Tuning a minibinder against a photolyase-like protein

The target is a deoxyribodipyrimidine photo-lyase-like protein from Pseudomonadota, possibly a single domain of it: MKEAFLILGNQLFDKKYLSSFKKNSIFFMQEDMGLCTYFKHHKQKIYYFLGCMREYREYLKKNNFNITYIDLEKNIKEFKDYFEGLYFFIKKII

The starting design is an 86-residue minibinder: SDDDINSLRIRNMVTVSGDDDAAEAIVKKAEDALKKAKQEAKDDDDPEATFRRIVEALIDIVYEIDDDGFFGDHDQQVIFNFIIKI

Structure prediction before any mutation:
């Protein structure tokens, strides 16, 4: 049975902590406007999240993690928020 | 099907290097928020609304925990992720 393993912008942990979930999980990351507005007083943190999330995507890809990634452009164009992007993903993998 | 929302399971993964009290506080905070969201979801009209309420509560907790500094430097990092069973 597959699991959706959510990785949010402040959860970019060493892959060793994800290894035991690798066989049973599709790892999901999404950039959304909620991230950009949630920390409105922490602009450096917002910029950091976006850049680091993209590097983390490549890091997981290189190590053969099954990852689905929705970038900010796609989120803004196709969804109203993080949830709609996640729900779309969940419905596709059921 | 829509019944898959009723079987939705959230798992937490927590690893603490250095402060058991901080890790316990993070776990309890996340568990309380999830419990509250599940209780409030009992009044929702449909499974999508239920799922939205739960997901939004989880996202809020992750960023709230970070705002409190729990995801600080390397020596005191707490590892915390949510997993949805399909």
């Amino acid at each position: 049975m597959k699991e959706a393993f959510l990785i949010l912008g402040n959860q970019l942990f060493d892959k060793k902590y994800l290894s035991s979930f690798k066989k049973n999980s599709i790892f999901f990351m999404q950039e959304d406007m909620g991230l950009c507005t949630y920390f409105k007083h922490h602009k450096q943190k917002i910029y950091y999240f976006l850049g680091c999330m993209r590097e983390y995507r490549e890091y997981l890809k290189k190590n053969n993690f099954n990852i689905t990634y929705i970038d900010l452009e796609k989120n803004i164009k196709e969804f109203k928020d993080y949830f709609e992007g996640l729900y779309f993903f969940i419905k596709k993998i059921i | 099907s829509d019944d898959d929302i009723n079987s939705l399971r959230i798992r937490n993964m927590v690893t603490v290097s250095g402060d058991d009290d901080a890790a316990e506080a993070i776990v309890k905070k996340a568990e309380d928020a999830l419990k509250k969201a599940k209780q409030e979801a009992k009044d929702d009209d449909d499974p999508e609304a239920t799922f939205r309420r739960i997901v939004e509560a989880l996202i809020d907790i992750v960023y709230e925990i970070d705002d409190d500094g729990f995801f600080g430097d390397h020596d005191q990092q707490v590892i915390f992720n949510f997993i949805i069973k399909i």

The site combines an exposed strand with a helical face. The binder's second strand pairs with the target's backbone at Lys2, Ala4 and Leu6, and its third helix lies across target Tyr82, Phe83, Leu86, Tyr87 and Ile90, reaching on to Asn10, Leu35 and Tyr38. Beside the paired strands, the target presents an aromatic patch of Phe5, Phe13, Tyr17 and Phe21.

Each step makes one mutation in the binder and compares it with the parent sequence, the best design up to that point. All structures and outcomes here are predicted by computation, and none has been checked in the lab.

What does Met13Val do in the binder's first strand? Met13 lies against target Phe5, Tyr17 and Phe21.

Result: The modelled interface improves, and Val13 joins the parent sequence. Valine keeps only the contact with Phe21, so extra packing cannot explain the gain. Its branched side chain suits a β-strand, which may steady this part of the binder.

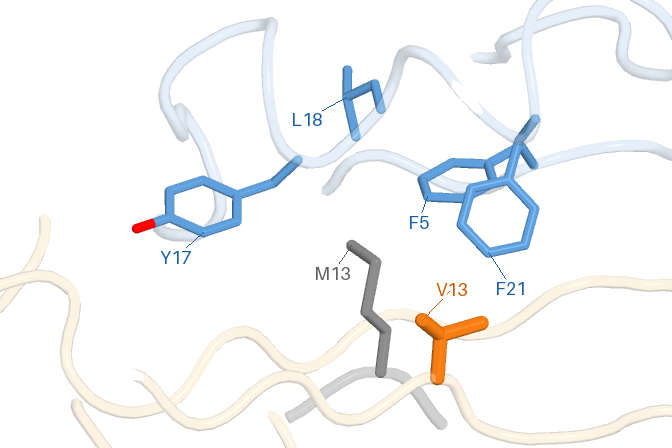
Met13Val beside target Phe5, Tyr17, Leu18 and Phe21, with the old side chain in gray, the new one in orange and target residues in blue. Only one of the repeated predictions is pictured each time, with dashes for its possible hydrogen bonds; the text counts only contacts that most of the models share.

What happens when Arg52Asp reverses a charge in the third helix? Arg52 forms a salt bridge with target Asp81 and rests on target Phe83.

Result: The design ranks lower. Asp52 still touches Phe83, but the salt bridge is gone, and binder Glu48 and Phe51 lose their contacts with that ring. An acid is probably unwelcome so near the target's Asp81 and Glu84.

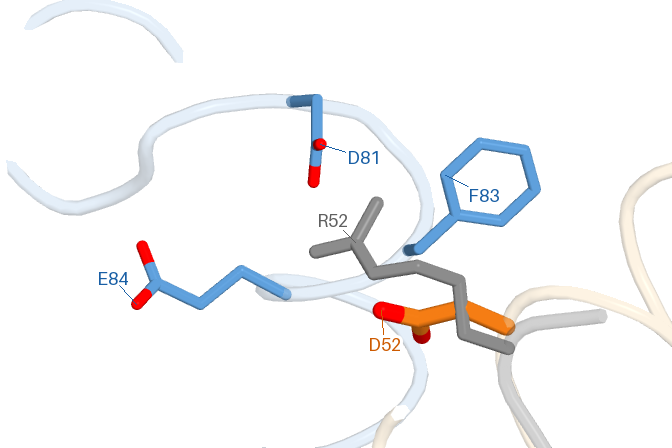
Arg52Asp with target Asp81, Phe83 and Glu84.

Does Lys85Arg matter near the end of the second strand? Lys85 only grazes target Lys2 and Glu3.

Result: The ranking holds level, and lysine stays. Arginine settles against Glu3, but one long, positive side chain seems to serve as well as the other.

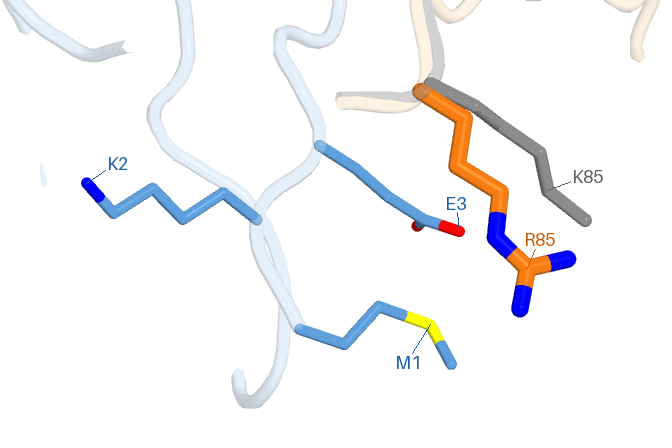
Lys85Arg with target Met1, Lys2 and Glu3.

How does Gln76Phe fare in the loop before that strand? Gln76 leans on target Phe13.

Result: Little changes, and the mutation is left behind. The new ring finds no lasting partner on the target, which suggests that the glutamine's contact is dispensable.

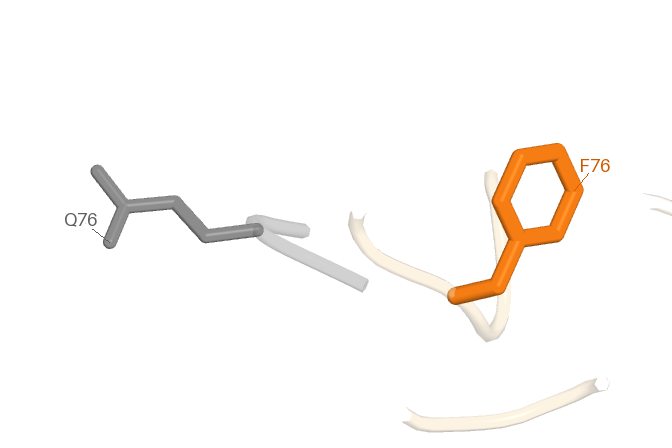
Gln76Phe, with the old binder laid onto the new pose and no target residue near enough to draw.

What comes of shortening a third-helix side chain with Ile59Val? Ile59 sits against target Leu8 and Tyr82.

Result: The design ranks about the same, so Ile59 remains. Valine keeps Leu8 and no longer reaches Tyr82. A slightly smaller nonpolar side chain appears to be enough here.

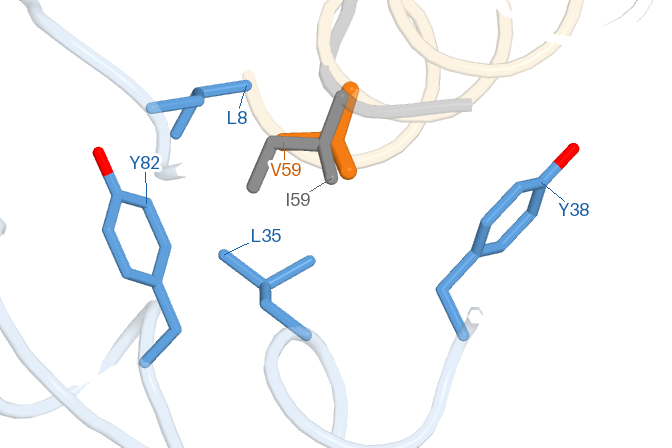
Ile59Val with target Leu8, Leu35, Tyr38 and Tyr82.

What about Val62His, a turn further along? Val62 touches target Leu8 and Gln11, and its backbone hydrogen-bonds to target Asn10.

Result: The modelled interface deteriorates. Histidine keeps both packing partners, and it touches and hydrogen-bonds to Asn10, while neighbouring binder Tyr63 loses its contact with that residue. The bulky polar ring may fit poorly in a spot lined by Leu8.

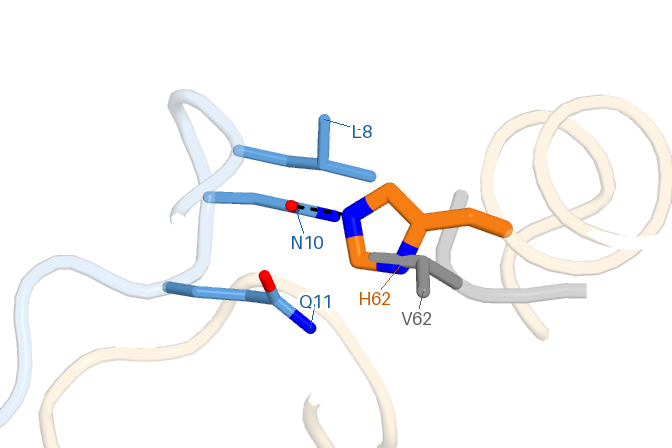
Val62His with target Leu8, Asn10 and Gln11.

How does an acid behave in the loop, with Gln76Glu? The parent's glutamine again starts out against target Phe13.

Result: There is no real change, and Gln76 stays. Like phenylalanine, glutamate makes no persistent contact with the target, so this position seems to contribute little.

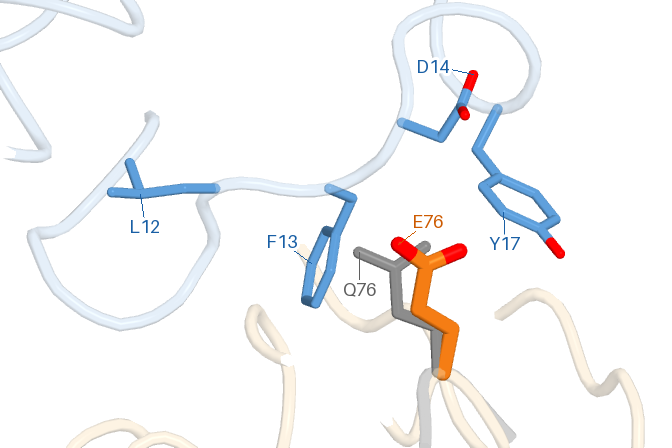
Gln76Glu near target Leu12, Phe13, Asp14 and Tyr17.

What follows when Val62Thr swaps a methyl group for a hydroxyl? The valine meets target Leu8 and Gln11, with its backbone bonded to Asn10.

Result: The ranking is essentially unchanged, and the mutation is not adopted. Threonine reproduces all of these contacts. It is nearly the same shape as valine, suggesting that fit matters more here than a little polarity.

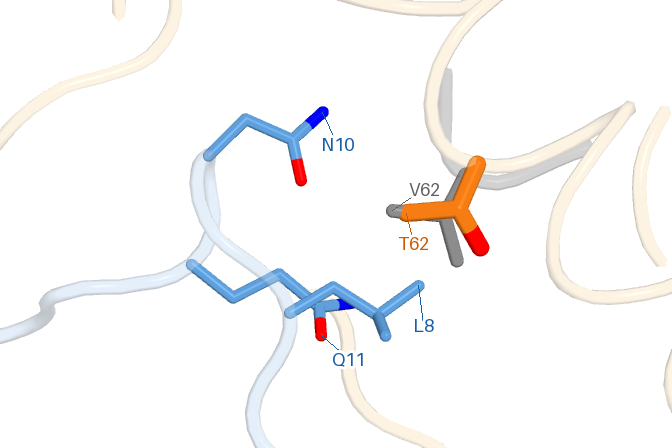
Val62Thr with target Leu8, Asn10 and Gln11.

And if Val62Ile adds a carbon instead? The starting point is the same valine, packed against target Leu8 and Gln11 and backbone-bonded to Asn10.

Result: This design ranks higher and becomes the parent sequence, now carrying Val13 and Ile62. Isoleucine keeps Leu8 and Gln11. The backbone bond to Asn10 drops out, while binder Phe71 comes into contact with Asn10. Isoleucine probably fills the space more snugly while keeping the branched shape that valine and threonine share and histidine lacks.

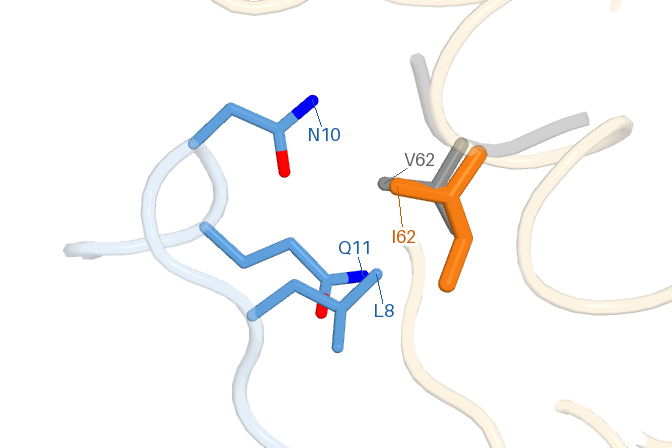
Val62Ile with target Leu8, Asn10 and Gln11.

What does Tyr63Arg do next door? The Tyr63 ring lies against target Asn10, Leu35 and Tyr38.

Result: The design ranks lower. Of those partners, arginine retains only Tyr38. A flexible, charged chain likely covers this largely nonpolar surface less well than a flat ring.

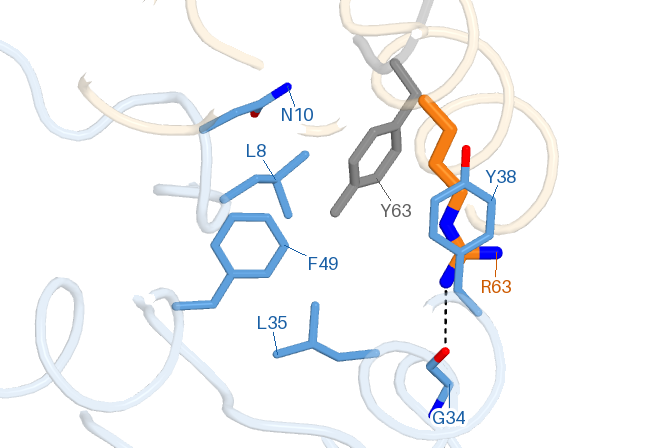
Tyr63Arg with target Leu8, Asn10, Leu35, Tyr38 and Phe49.

What is the effect of a larger side chain in the third helix, with Leu58Tyr? Leu58 just brushes target Leu6.

Result: The modelled interface deteriorates sharply. Tyrosine packs against target Leu6 and Leu8 and hydrogen-bonds to Gln11, yet binder Asn81 loses contact with target Phe13. The ring may crowd the junction between the helix and the paired strands, costing more than its new contacts return.

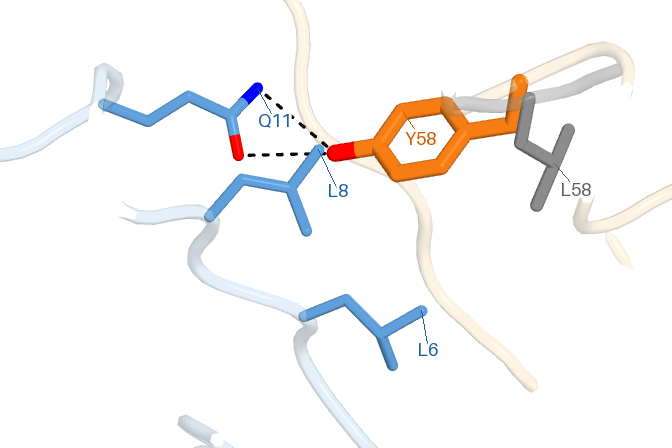
Leu58Tyr with target Leu6, Leu8 and Gln11.

How does the second strand respond to Phe80Leu? Phe80 engages the target only through a backbone hydrogen bond to Gln11.

Result: The ranking falls a long way. The bond survives, but binder Phe71 and Asn81 both lose target Phe13. The Phe80 ring may support the binder's own fold, holding these residues in position.

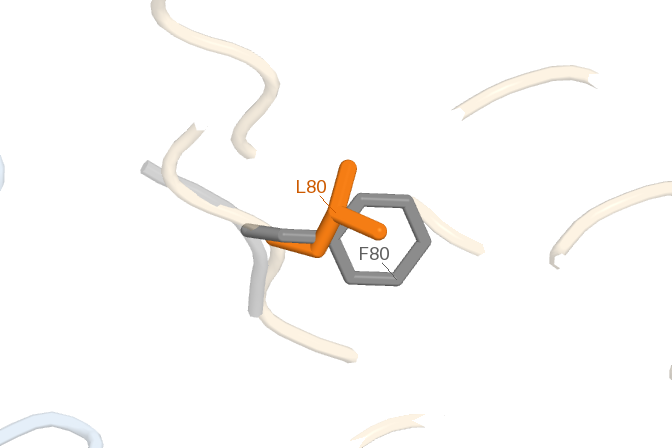
Phe80Leu, with no target residue close enough to be drawn.

What happens when Ile59Thr brings a hydroxyl into the middle of the helix? In this parent, Ile59 rests on target Tyr82.

Result: The design ranks far lower. Threonine still touches Tyr82, but contacts shift elsewhere, with binder Val13, Phe51 and Ile62 losing target Phe21, Ile90 and Gln11 respectively. Similarly sized valine was tolerated, albeit in an earlier parent, so polarity is the likelier problem.

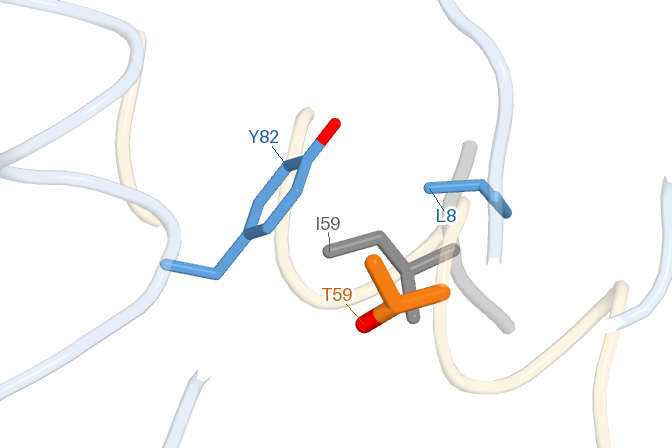
Ile59Thr with target Leu8 and Tyr82.

Does moving a branch point matter, as in Ile79Leu? Ile79, in the second strand, packs against target Phe13 and Tyr17.

Result: The modelled interface deteriorates. Leucine touches the same rings, so the contacts offer no clear explanation. Isoleucine's stronger preference for strands is one possibility.

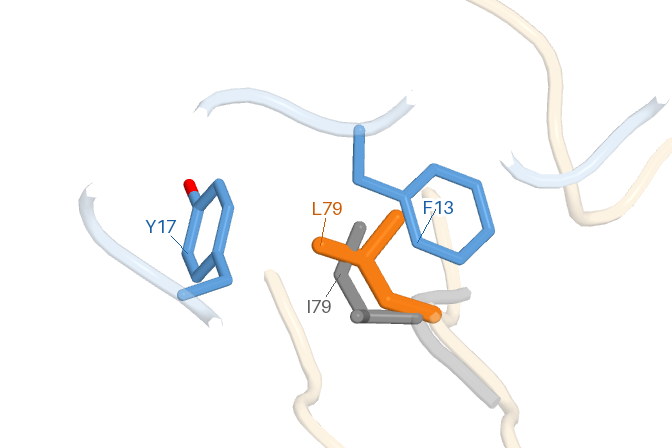
Ile79Leu with target Phe13 and Tyr17.

What does Phe71Lys do in the loop after the third helix? Phe71 nestles against target Asn10, Gln11 and Phe13.

Result: The ranking drops steeply. Lysine makes no stable contact with the target, and a new hydrogen bond from binder Asp60 to target Tyr38 does not compensate. The ring probably fastens this loop to the target.

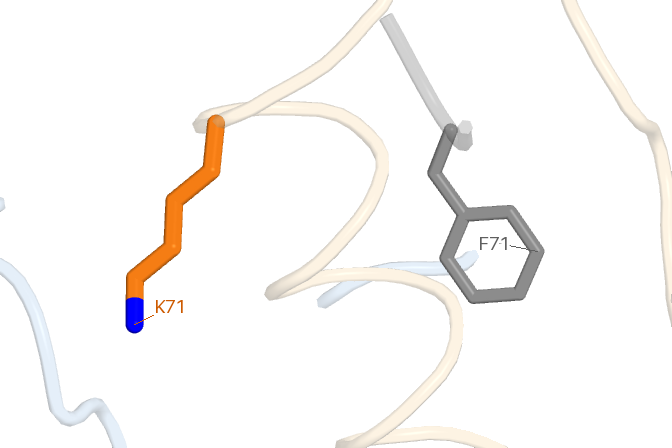
Phe71Lys, with the old binder laid onto the new pose and no target residue within drawing range.

What about Glu48Ser, near the start of the third helix? Glu48 lies along target Phe83 and Tyr87.

Result: This design ranks much lower. Serine touches only Tyr87, and binder Phe51 loses target Ile90. Glutamate may offer a fit against the rings, and support for the helix, that serine cannot match.

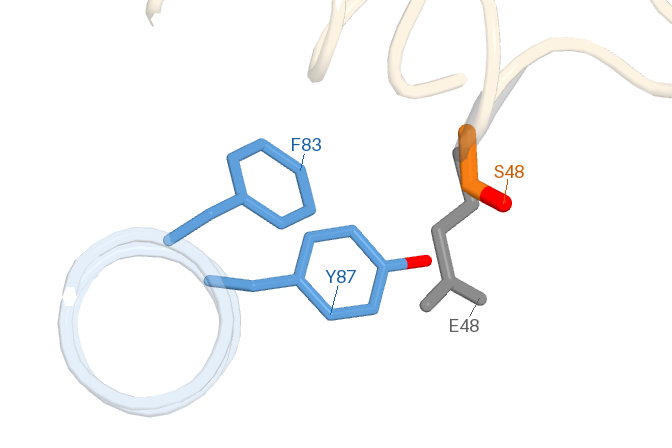
Glu48Ser with target Phe83 and Tyr87.

How does a small, uncharged residue fare in the loop, with Phe71Thr? The phenylalanine it replaces contacts target Asn10, Gln11 and Phe13.

Result: The modelled interface deteriorates markedly. Threonine also fails to stay in touch with the target, and binder Tyr63 loses Asn10. With two such different replacements faring alike, the missing ring is the likely cause.

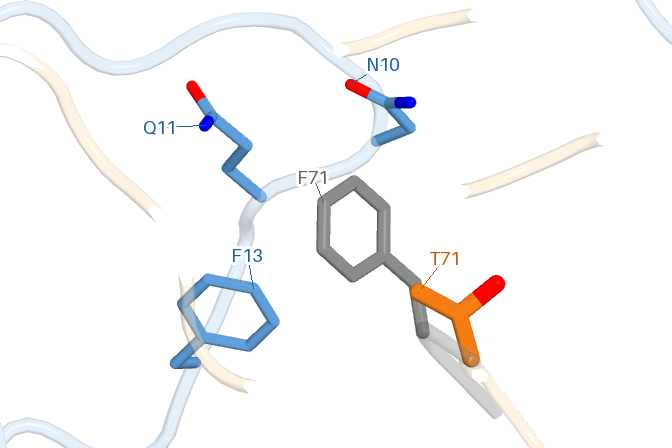
Phe71Thr with target Asn10, Gln11 and Phe13.

What comes of placing a ring among rings with Glu48Tyr? The glutamate's partners are target Phe83 and Tyr87.

Result: The design ranks far lower. Tyrosine keeps both and adds a hydrogen bond to target Glu84. At the far end of the site, however, binder Asp66 loses its hydrogen bond to Asn10, and binder Phe71 and Asn81 lose Phe13. Taken with serine, this suggests that glutamate's particular size and shape help seat the helix.

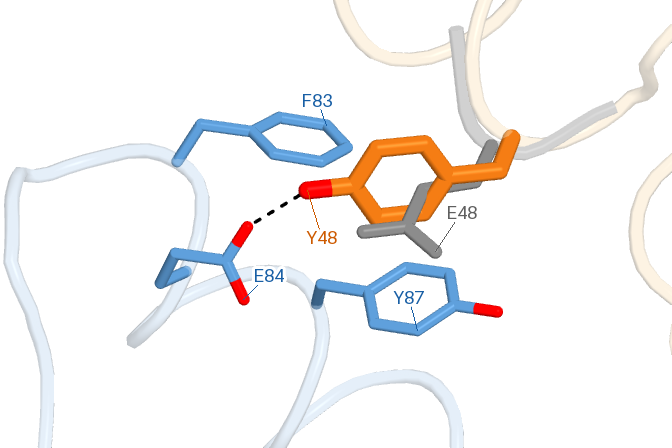
Glu48Tyr with target Phe83, Glu84 and Tyr87.

What does Ile86Asp do at the binder's C-terminus? Ile86 pairs its backbone with target Lys2 and packs against Lys2, Ile90, Ile93 and Ile94.

Result: The modelled interface deteriorates severely, and the binder shifts on the target. Aspartate has no lasting contact, while binder Glu48 and Phe51 lose target Phe83 and Val55 loses target Tyr82. A charge is poorly suited to a cluster of isoleucines, and this residue probably anchors the end of the strand.

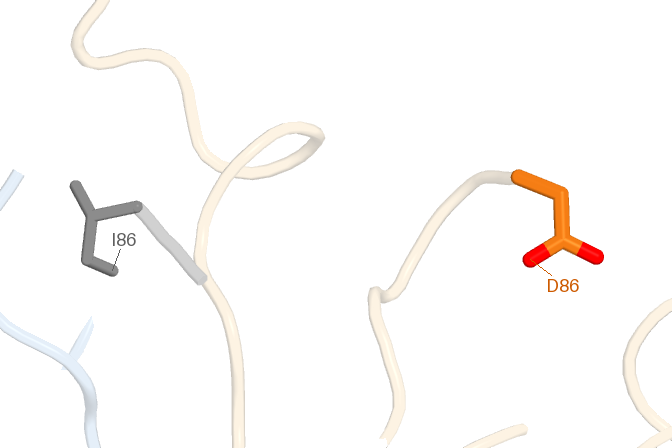
Ile86Asp, with the old binder laid onto the new pose and no target residue near enough to show.

The best design overall carries Met13Val and Val62Ile. It ranks far higher than the starting design, and its interface is predicted with confidence.

Its sequence is: SDDDINSLRIRNVVTVSGDDDAAEAIVKKAEDALKKAKQEAKDDDDPEATFRRIVEALIDIIYEIDDDGFFGDHDQQVIFNFIIKI

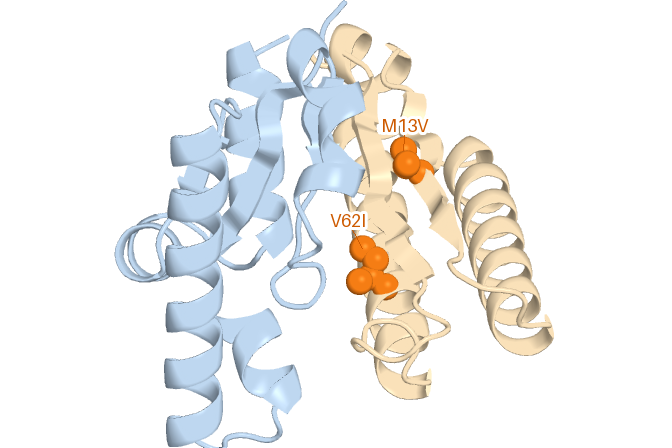
The final complex, with the target in pale blue, the binder in pale orange and the side chains that differ from the start as orange spheres.

The predictions favor a binder that pairs a strand with target Lys2, Ala4 and Leu6 and ends it with a nonpolar anchor, Ile86, among the target's isoleucines. Branched Val13 and Ile79 suit the target's aromatic patch, and Phe80 seems to give support from within the binder. Along the helix, they favor Glu48 against target Phe83 and Tyr87, positive Arg52 near target Asp81 and Glu84, a nonpolar residue at 59, and Ile62 against target Leu8 and Gln11. Binder Phe51 and Val55 also pack on the helical face, though neither is varied here. Rings are preferred at binder 63, against target Leu35 and Tyr38, and at 71, against target Asn10, Gln11 and Phe13.

Binder positions 76 and 85 tolerate the changes tried. The predictions disfavor acids at 52 and 86, a hydroxyl at 59, giving up the rings at 63, 71 or 80, and shrinking Glu48. They also disfavor bulky rings at 48, 58 and 62, even when these bring a new hydrogen bond.